Substitutions in a nanobody against an archaeal AsnC family protein

The target is an AsnC family protein from unclassified Candidatus Bathyarchaeota, possibly a single domain of it: MSERPVKAYILAIVRRGTEHDVAQRIRKFEDVTEVLITYGMWDIAARIETESLGKLDKIITDIRRITEIEQTNTLIGA

The starting nanobody, numbered sequentially along its chain: EVQLQASGGGFVQPGGSLRLSCAASGYIGSFPAVGWFRQAPGKEREFVSAISTRGGPTTYYADSVKGRFTISRDNSKNTVYLQMNSLRAEDTATYYCAPAVGIGGEIFYYSLPYWGQGTQVTVSS

In silico complex, binder last:
């Protein structure tokens, strides 16, 4: 078992005008520690700290079910 | 889009050496960093090492490989190398390379759609 939390970011592009609503929905997910609305290539960056890669995958999969999300990328911490 | 391809794995005796290559299909500086990770059967993926692609090379190592592995790059070949020395049975794994980025002093990698099949390293007597 890992001796430290798995750290990740999920980056999202969302439907124009839904940035605040999607960010609030992402903040409610377990192990999401920070959500920022950004300008540039991505609209939202969310930090996740969780206990395993398996749990991380579940969290990301559930976030991706948010209808207004058009594209995501996941960054996994070393 | 620039893609990364790992190669150079093989079979080696404990104490032996291997050199892995991570070749980019285009300009490697398109990523701020490139990293290696590994996965053994039945275990979770594990960070091994990373190197910045811009400026003077900044290198990062997991504690389990410090002093034994050396990451380097050759910008003229758009390739990152991992020199693995003093190999042990626990180094047996599939090794993958992936684009990486530093955020707040931490190294992050893109998820698996950006990683190839990897290259197998087997350390056995």
């Amino acid at each position: 078992m890992s001796e430290r939390p798995v750290k990740a970011y999920i980056l999202a592009i969302v439907r124009r005008g839904t940035e605040h609503d999607v960010a609030q929905r992402i903040r409610k997910f377990e192990d999401v520690t920070e959500v920022l609305i950004t300008y540039g290539m991505w609209d939202i960056a969310a930090r996740i700290e969780t206990e395993s890669l398996g749990k991380l995958d579940k969290i990301i999969t559930d976030i991706r079910r948010i209808t207004e999300i058009e594209q995501t990328n996941t960054l996994i911490g070393a | 889009e620039v893609q990364l391809q790992a190669s150079g794995g093989g079979f080696v005796q404990p104490g032996g050496s291997l050199r892995l290559s991570c070749a980019a299909s285009g300009y490697i500086g398109s990523f701020p960093a490139v990293g290696w990770f590994r996965q053994a059967p039945g275990k979770e993926r594990e960070f091994v090492s990373a190197i910045s692609t811009r400026g003077g090379p900044t290198t990062y190592y997991a504690d389990s490989v410090k002093g034994r592995f050396t990451i380097s790059r050759d910008n003229s070949k758009n390739t990152v190398y991992l020199q693995m020395n003093s190999l042990r049975a626990e180094d047996t794994a599939t090794y993958y390379c992936a684009p990486a980025v530093g955020i707040g002093g931490e190294i992050f990698y893109y998820s698996l759609p950006y990683w190839g099949q990897g290259t197998q390293v087997t350390v056995s007597s």

All structures and effects on binding described here are computed estimates, untested by experiment.

The first candidate combines V101T, F108V and Y110V, all in the nanobody's CDR3 loop. In terms of predicted binding, it is a step backward from the starting design. Originally, V101 rests against target L75, Y110 against N73 and L75, and F108 across the target's strand residues K7, A8, Y9, L75, I76 and G77. The candidate yields no reliable bound model. Losing aromatic surface is a plausible cause, though the substitutions cannot be judged separately.

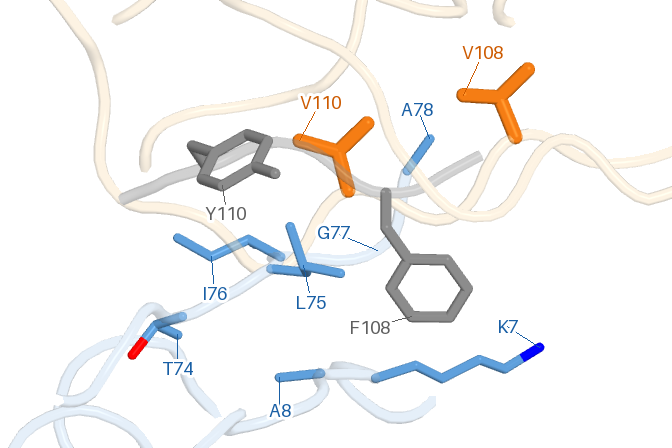
F108V and Y110V overlaid on the earlier pose near target K7, A8 and T74 to A78, with old side chains gray, new ones orange and target residues blue. In every panel, a dashed line is a polar contact in that particular model; the discussion ignores those that don't recur across predictions.

The next candidate carries F108R alone. Judged against the best design so far, it is expected to bind more weakly. The phenyl ring that lay across the target's strands becomes a flexible, positively charged chain, and the model settles on no dependable pose. Arginine probably suits this largely nonpolar patch poorly, especially with target K7 alongside.

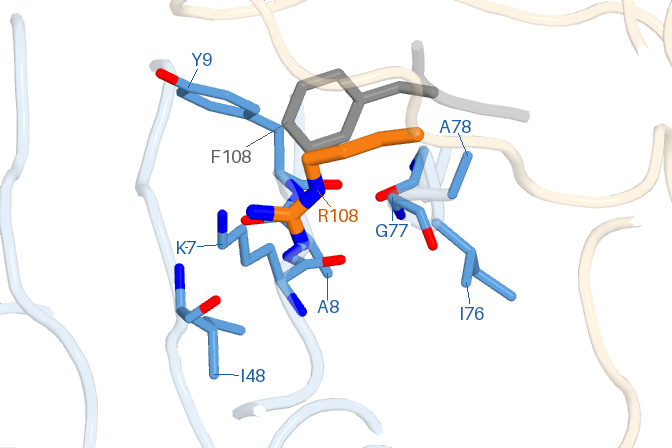
F108R overlaid on the earlier pose, with target K7 to Y9 and L75 to A78.

Y109K, one position along CDR3, appears detrimental to predicted binding. Y109 hydrogen-bonds backbone to backbone with target I76. Lysine could in principle keep that bond, yet the complex cannot be modeled with confidence. The original contact does not explain the loss.

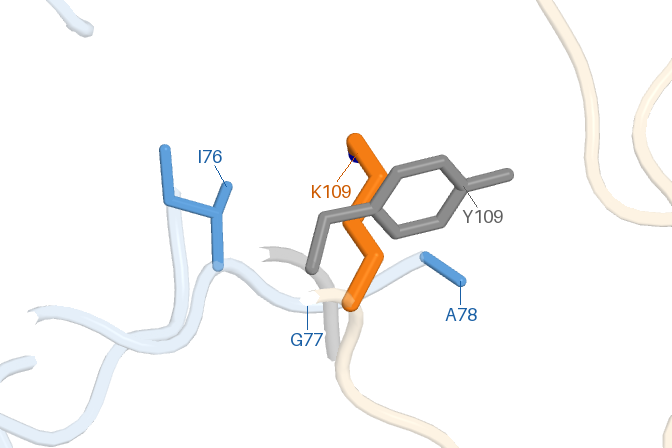
Y109K beside target I76, G77 and A78.

In terms of modeled binding, F108H falls behind the best design so far. Histidine keeps a flat aromatic ring, but no trustworthy pose emerges. Its ring is smaller and more polar than phenylalanine's, which may make it a poor cover for target Y9, L75 and their neighbors.

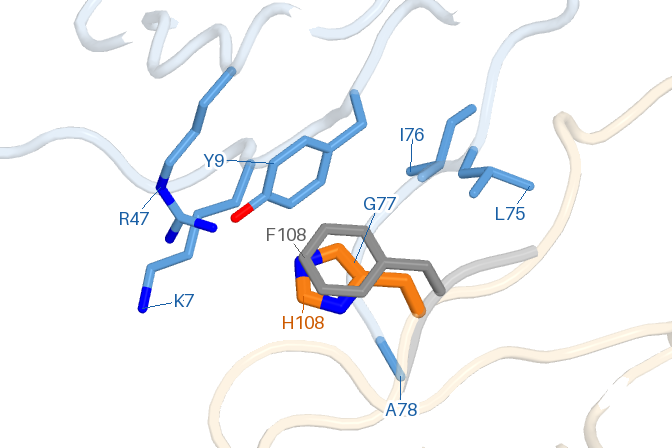
F108H among target K7, Y9, R47 and L75 to A78.

Judged against the best design so far, E106P confers diminished binding in the prediction. The nanobody's E106 forms salt bridges with target K7 and R47, whereas the proline candidate has no well-defined placement. Proline both removes the negative charge and restricts the CDR3 backbone, and either could account for the result.

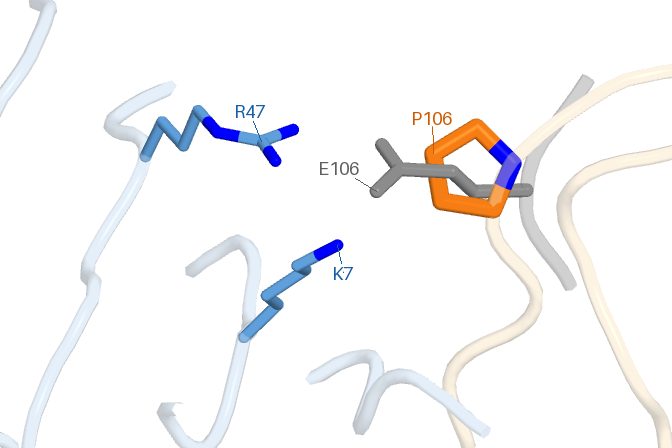
E106P overlaid on the earlier pose, with target K7 and R47.

F108N appears unfavorable for computed binding. A short polar amide replaces the ring, and the bound arrangement becomes uncertain. Asparagine probably cannot span the surface from target Y9 to I76, and burying an amide is costly unless it finds hydrogen-bond partners.

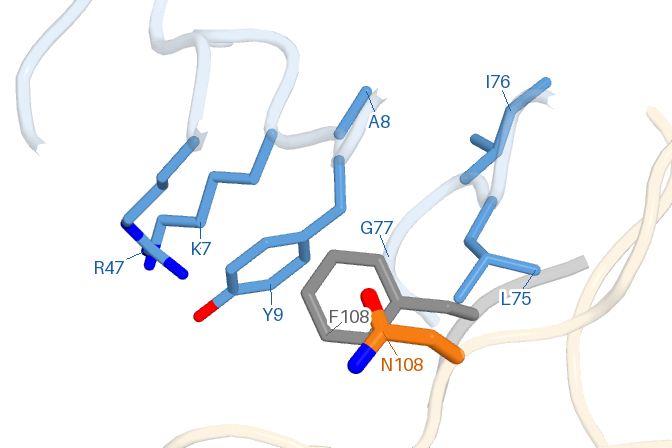
F108N among target K7 to Y9, R47 and L75 to G77.

For predicted binding, F108I is a step down from the best design so far. Isoleucine preserves the hydrophobic character of the position, but it too gives no credible complex. This suggests that shape matters, since a chain branched close to the backbone cannot present the flat face that phenylalanine offers the target's strands.

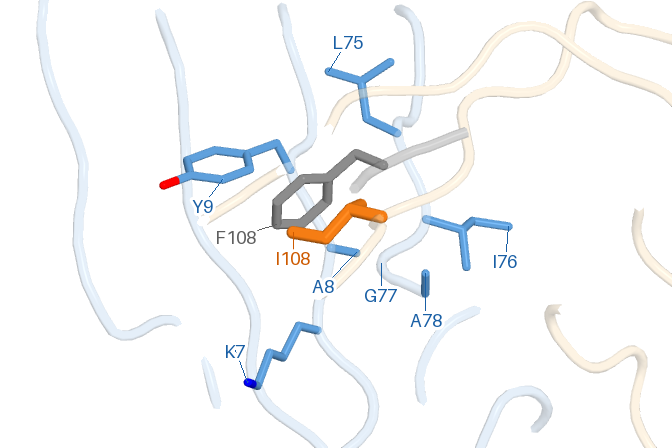
F108I overlaid on the earlier pose, with target K7 to Y9 and L75 to A78.

Compared with the best design so far, F108Q confers weaker modeled binding. Glutamine reaches farther than asparagine, yet the nanobody again lacks a dependable position on the target. Extra length apparently does not replace the ring's broad nonpolar contact.

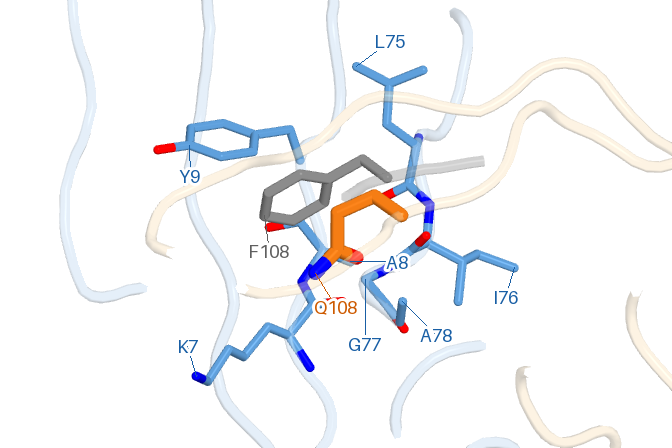
F108Q overlaid on the earlier pose, with target K7 to Y9 and L75 to A78.

Together, E106L, Y109F and Y110F appear detrimental to predicted binding. Leucine cannot make the salt bridges to target K7 and R47, while the tyrosines that meet I76, N73 and L75 keep their rings and lose their hydroxyls. No reliable pose results. The lost charge is a natural suspect, given E106P, but this combination does not isolate it.

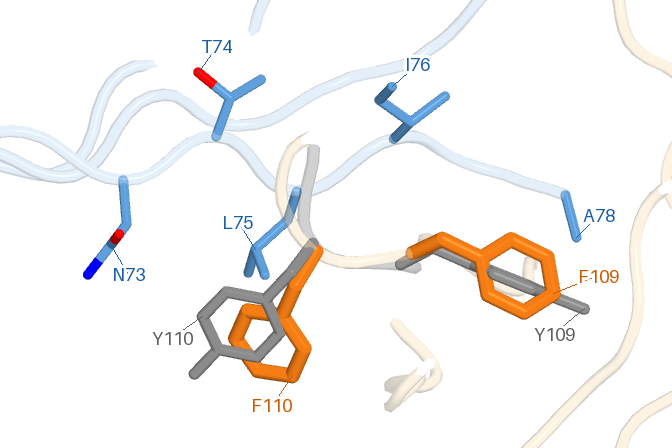
Y109F and Y110F overlaid on the earlier pose, with target N73 to I76 and A78.

In terms of computed binding, F108L is a setback relative to the best design so far, which is still the starting nanobody. Leucine is a common stand-in for phenylalanine, but here it leaves the pose unresolved. As with isoleucine, a smaller aliphatic group seems unable to reproduce the ring's fit over the target's strands.

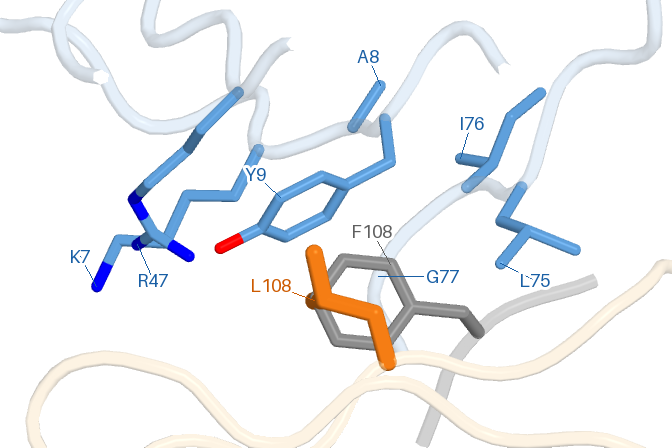
F108L among target K7 to Y9, R47 and L75 to G77.

Judged against the best design so far, Y110W confers improved binding in the prediction. Tyrosine touched target N73 and L75, and tryptophan in this model keeps only L75. Nearby, the nanobody's S111 gains contact with target I76, while framework residue E44 stops packing against target L53. The larger indole may cover the leucine better, although the contacts alone do not establish that. Y110W is carried forward.

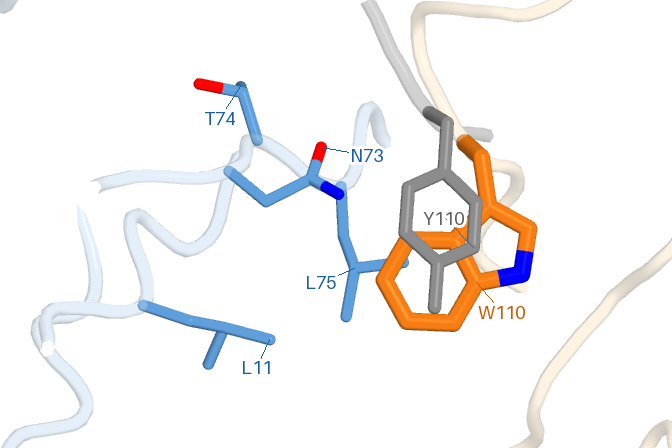
Y110W near target L11, N73, T74 and L75.

The next candidate adds R54I in CDR2 and G102V and S111A in CDR3. The set appears beneficial to modeled binding. Positions 54 and 102 make no persistent target contact before or after. At 111, alanine gives up serine's side-chain hydrogen bond to the backbone of target T74, keeps the backbone-to-backbone bond, and packs against T74 as well as I76. A small nonpolar group may suit that spot, but no single substitution can be credited. All three join the best design so far.

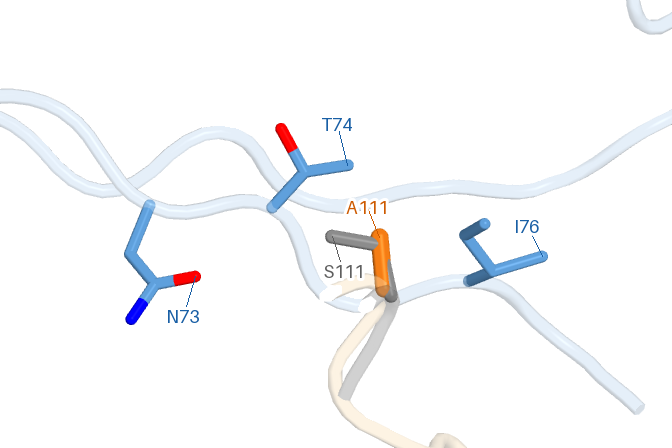
S111A beside target N73, T74 and I76.

In terms of predicted binding, the combination of I107T, F108L and W110Y is a large step backward. I107 lies against target A78 and shares a backbone hydrogen bond with it, and threonine makes that position more polar. The other substitutions remove the ring at 108 and undo the tryptophan against L75. The complex is no longer modeled reliably. Both were the less favored choice when compared singly, so little can be inferred about threonine.

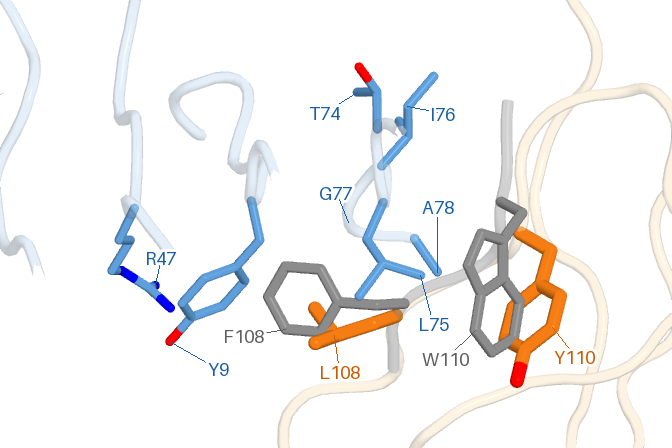
F108L and W110Y overlaid on the earlier pose, with target Y9, R47 and T74 to A78.

Judged against the best design so far, F108Y confers essentially no change in expected binding. Tyrosine contacts the same target residues as phenylalanine, K7 to Y9 and L75 to G77, and the nanobody's W110 picks up contact with T74. Alongside the earlier substitutions here, this suggests that the site wants a six-membered aromatic ring and tolerates an added hydroxyl. Phenylalanine stays.

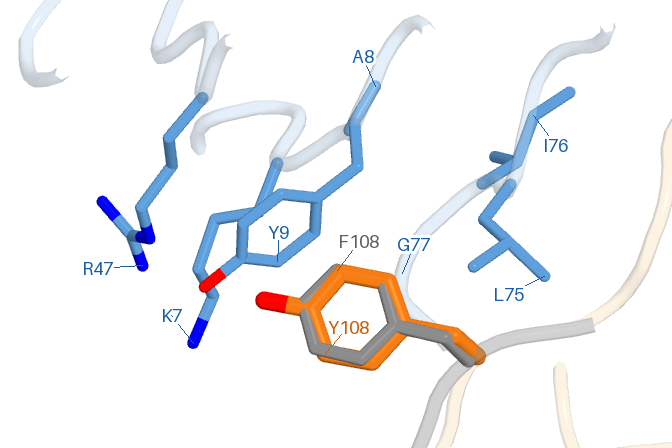
F108Y among target K7 to Y9, R47 and L75 to G77.

E106F, I107E and F108L together appear strongly detrimental to predicted binding. They remove the acid paired with target K7 and R47, put a charge where isoleucine met A78, and replace the central ring with leucine. No convincing pose remains. An acid and an aromatic ring are still present in this stretch, but they apparently cannot do the same work from shifted positions.

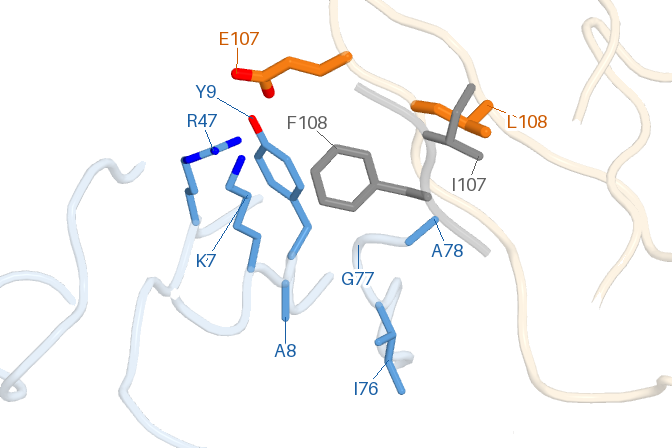
I107E and F108L overlaid on the earlier pose, with target K7 to Y9, R47 and I76 to A78.

In terms of modeled binding, I107V with F108G and W110R falls far below the best design so far. Valine trims the side chain against target A78, glycine strips away the ring covering the strands, and arginine brings a charge toward L75. The nanobody's placement becomes uncertain. Losing both aromatic groups probably matters more than the conservative change at 107, though they are tested only together.

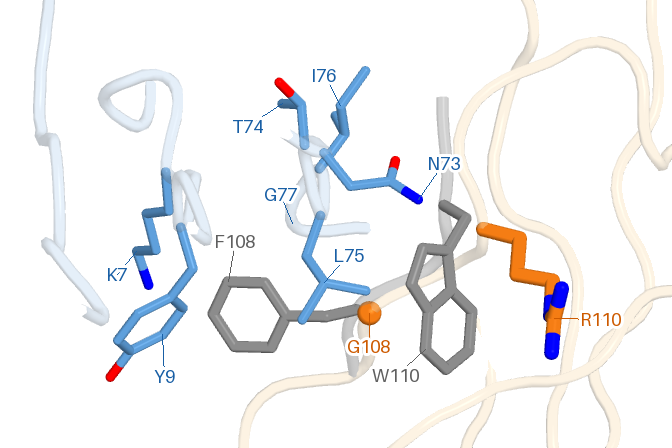
F108G and W110R overlaid on the earlier pose, with target K7, Y9 and N73 to G77.

Judged against the best design so far, E106K, F108N and Y109D confer greatly diminished binding in the prediction. Lysine reverses the charge facing target K7 and R47, and asparagine repeats an unfavorable substitution. Aspartate removes the Y109 ring, which by now rests against target I76 and A78. The model finds no secure pose, plausibly through both charge repulsion and lost nonpolar contact.

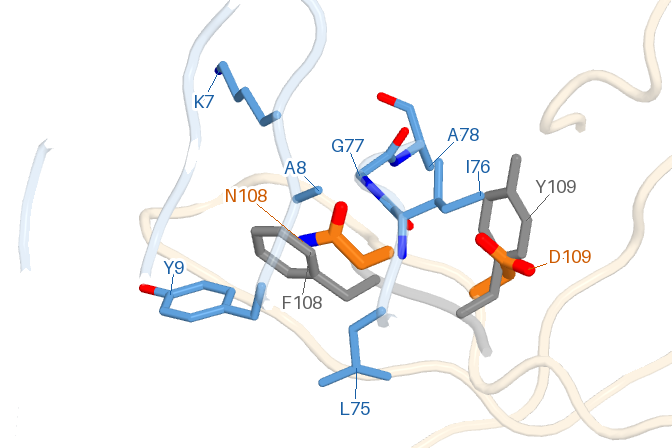
F108N and Y109D overlaid on the earlier pose, with target K7 to Y9 and L75 to A78.

P113A, near the end of CDR3, appears strongly beneficial to predicted binding. Neither proline nor alanine makes a lasting contact with the target, so direct contacts do not explain the gain. Removing proline's backbone constraint may let the preceding residues settle more easily along the target's strand, but that is an inference. P113A is kept.

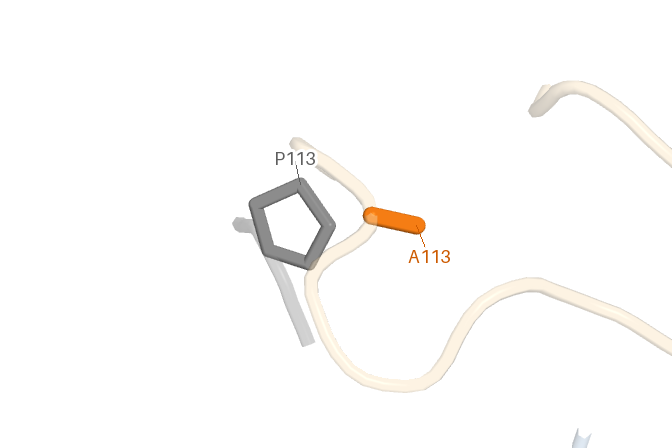
P113A, with the earlier nanobody overlaid on the new pose and no target residue close enough to be drawn.

The best design overall carries R54I, G102V, Y110W, S111A and P113A. It has a confidently modeled interface and is predicted to bind far better than the starting nanobody.

Its sequence is: EVQLQASGGGFVQPGGSLRLSCAASGYIGSFPAVGWFRQAPGKEREFVSAISTIGGPTTYYADSVKGRFTISRDNSKNTVYLQMNSLRAEDTATYYCAPAVVIGGEIFYWALAYWGQGTQVTVSS

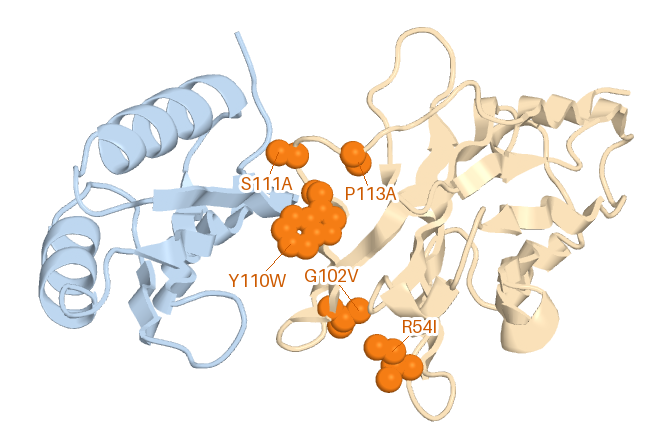
The whole final complex, with the target pale blue, the nanobody pale orange and side chains that differ from the start as orange spheres.

For this target, the predictions favor a CDR3 that runs alongside target T74 to A78, with backbone hydrogen bonds from nanobody I107 to A78, Y109 to I76 and A111 to T74. Position 108 needs phenylalanine or tyrosine to cover the neighboring strands. Tryptophan is preferred to tyrosine at 110, where it contacts target L11, N73 and L75 in the final model. Glutamate at 106 complements target K7 and R47, and tyrosine at 109 lies against I76 and A78. Nonpolar contacts complete the interface, with nanobody V101 on target L75, I103 on Y9, and I107 and framework F47 on A78, though none of these positions is tested alone.

The predictions also favor alanine over proline at 113, away from the contact surface, and accept alanine at 111 as part of a combined change. They argue against aliphatic, charged or small polar side chains at 108, including histidine, against lysine at 109, and against giving up the acid at 106.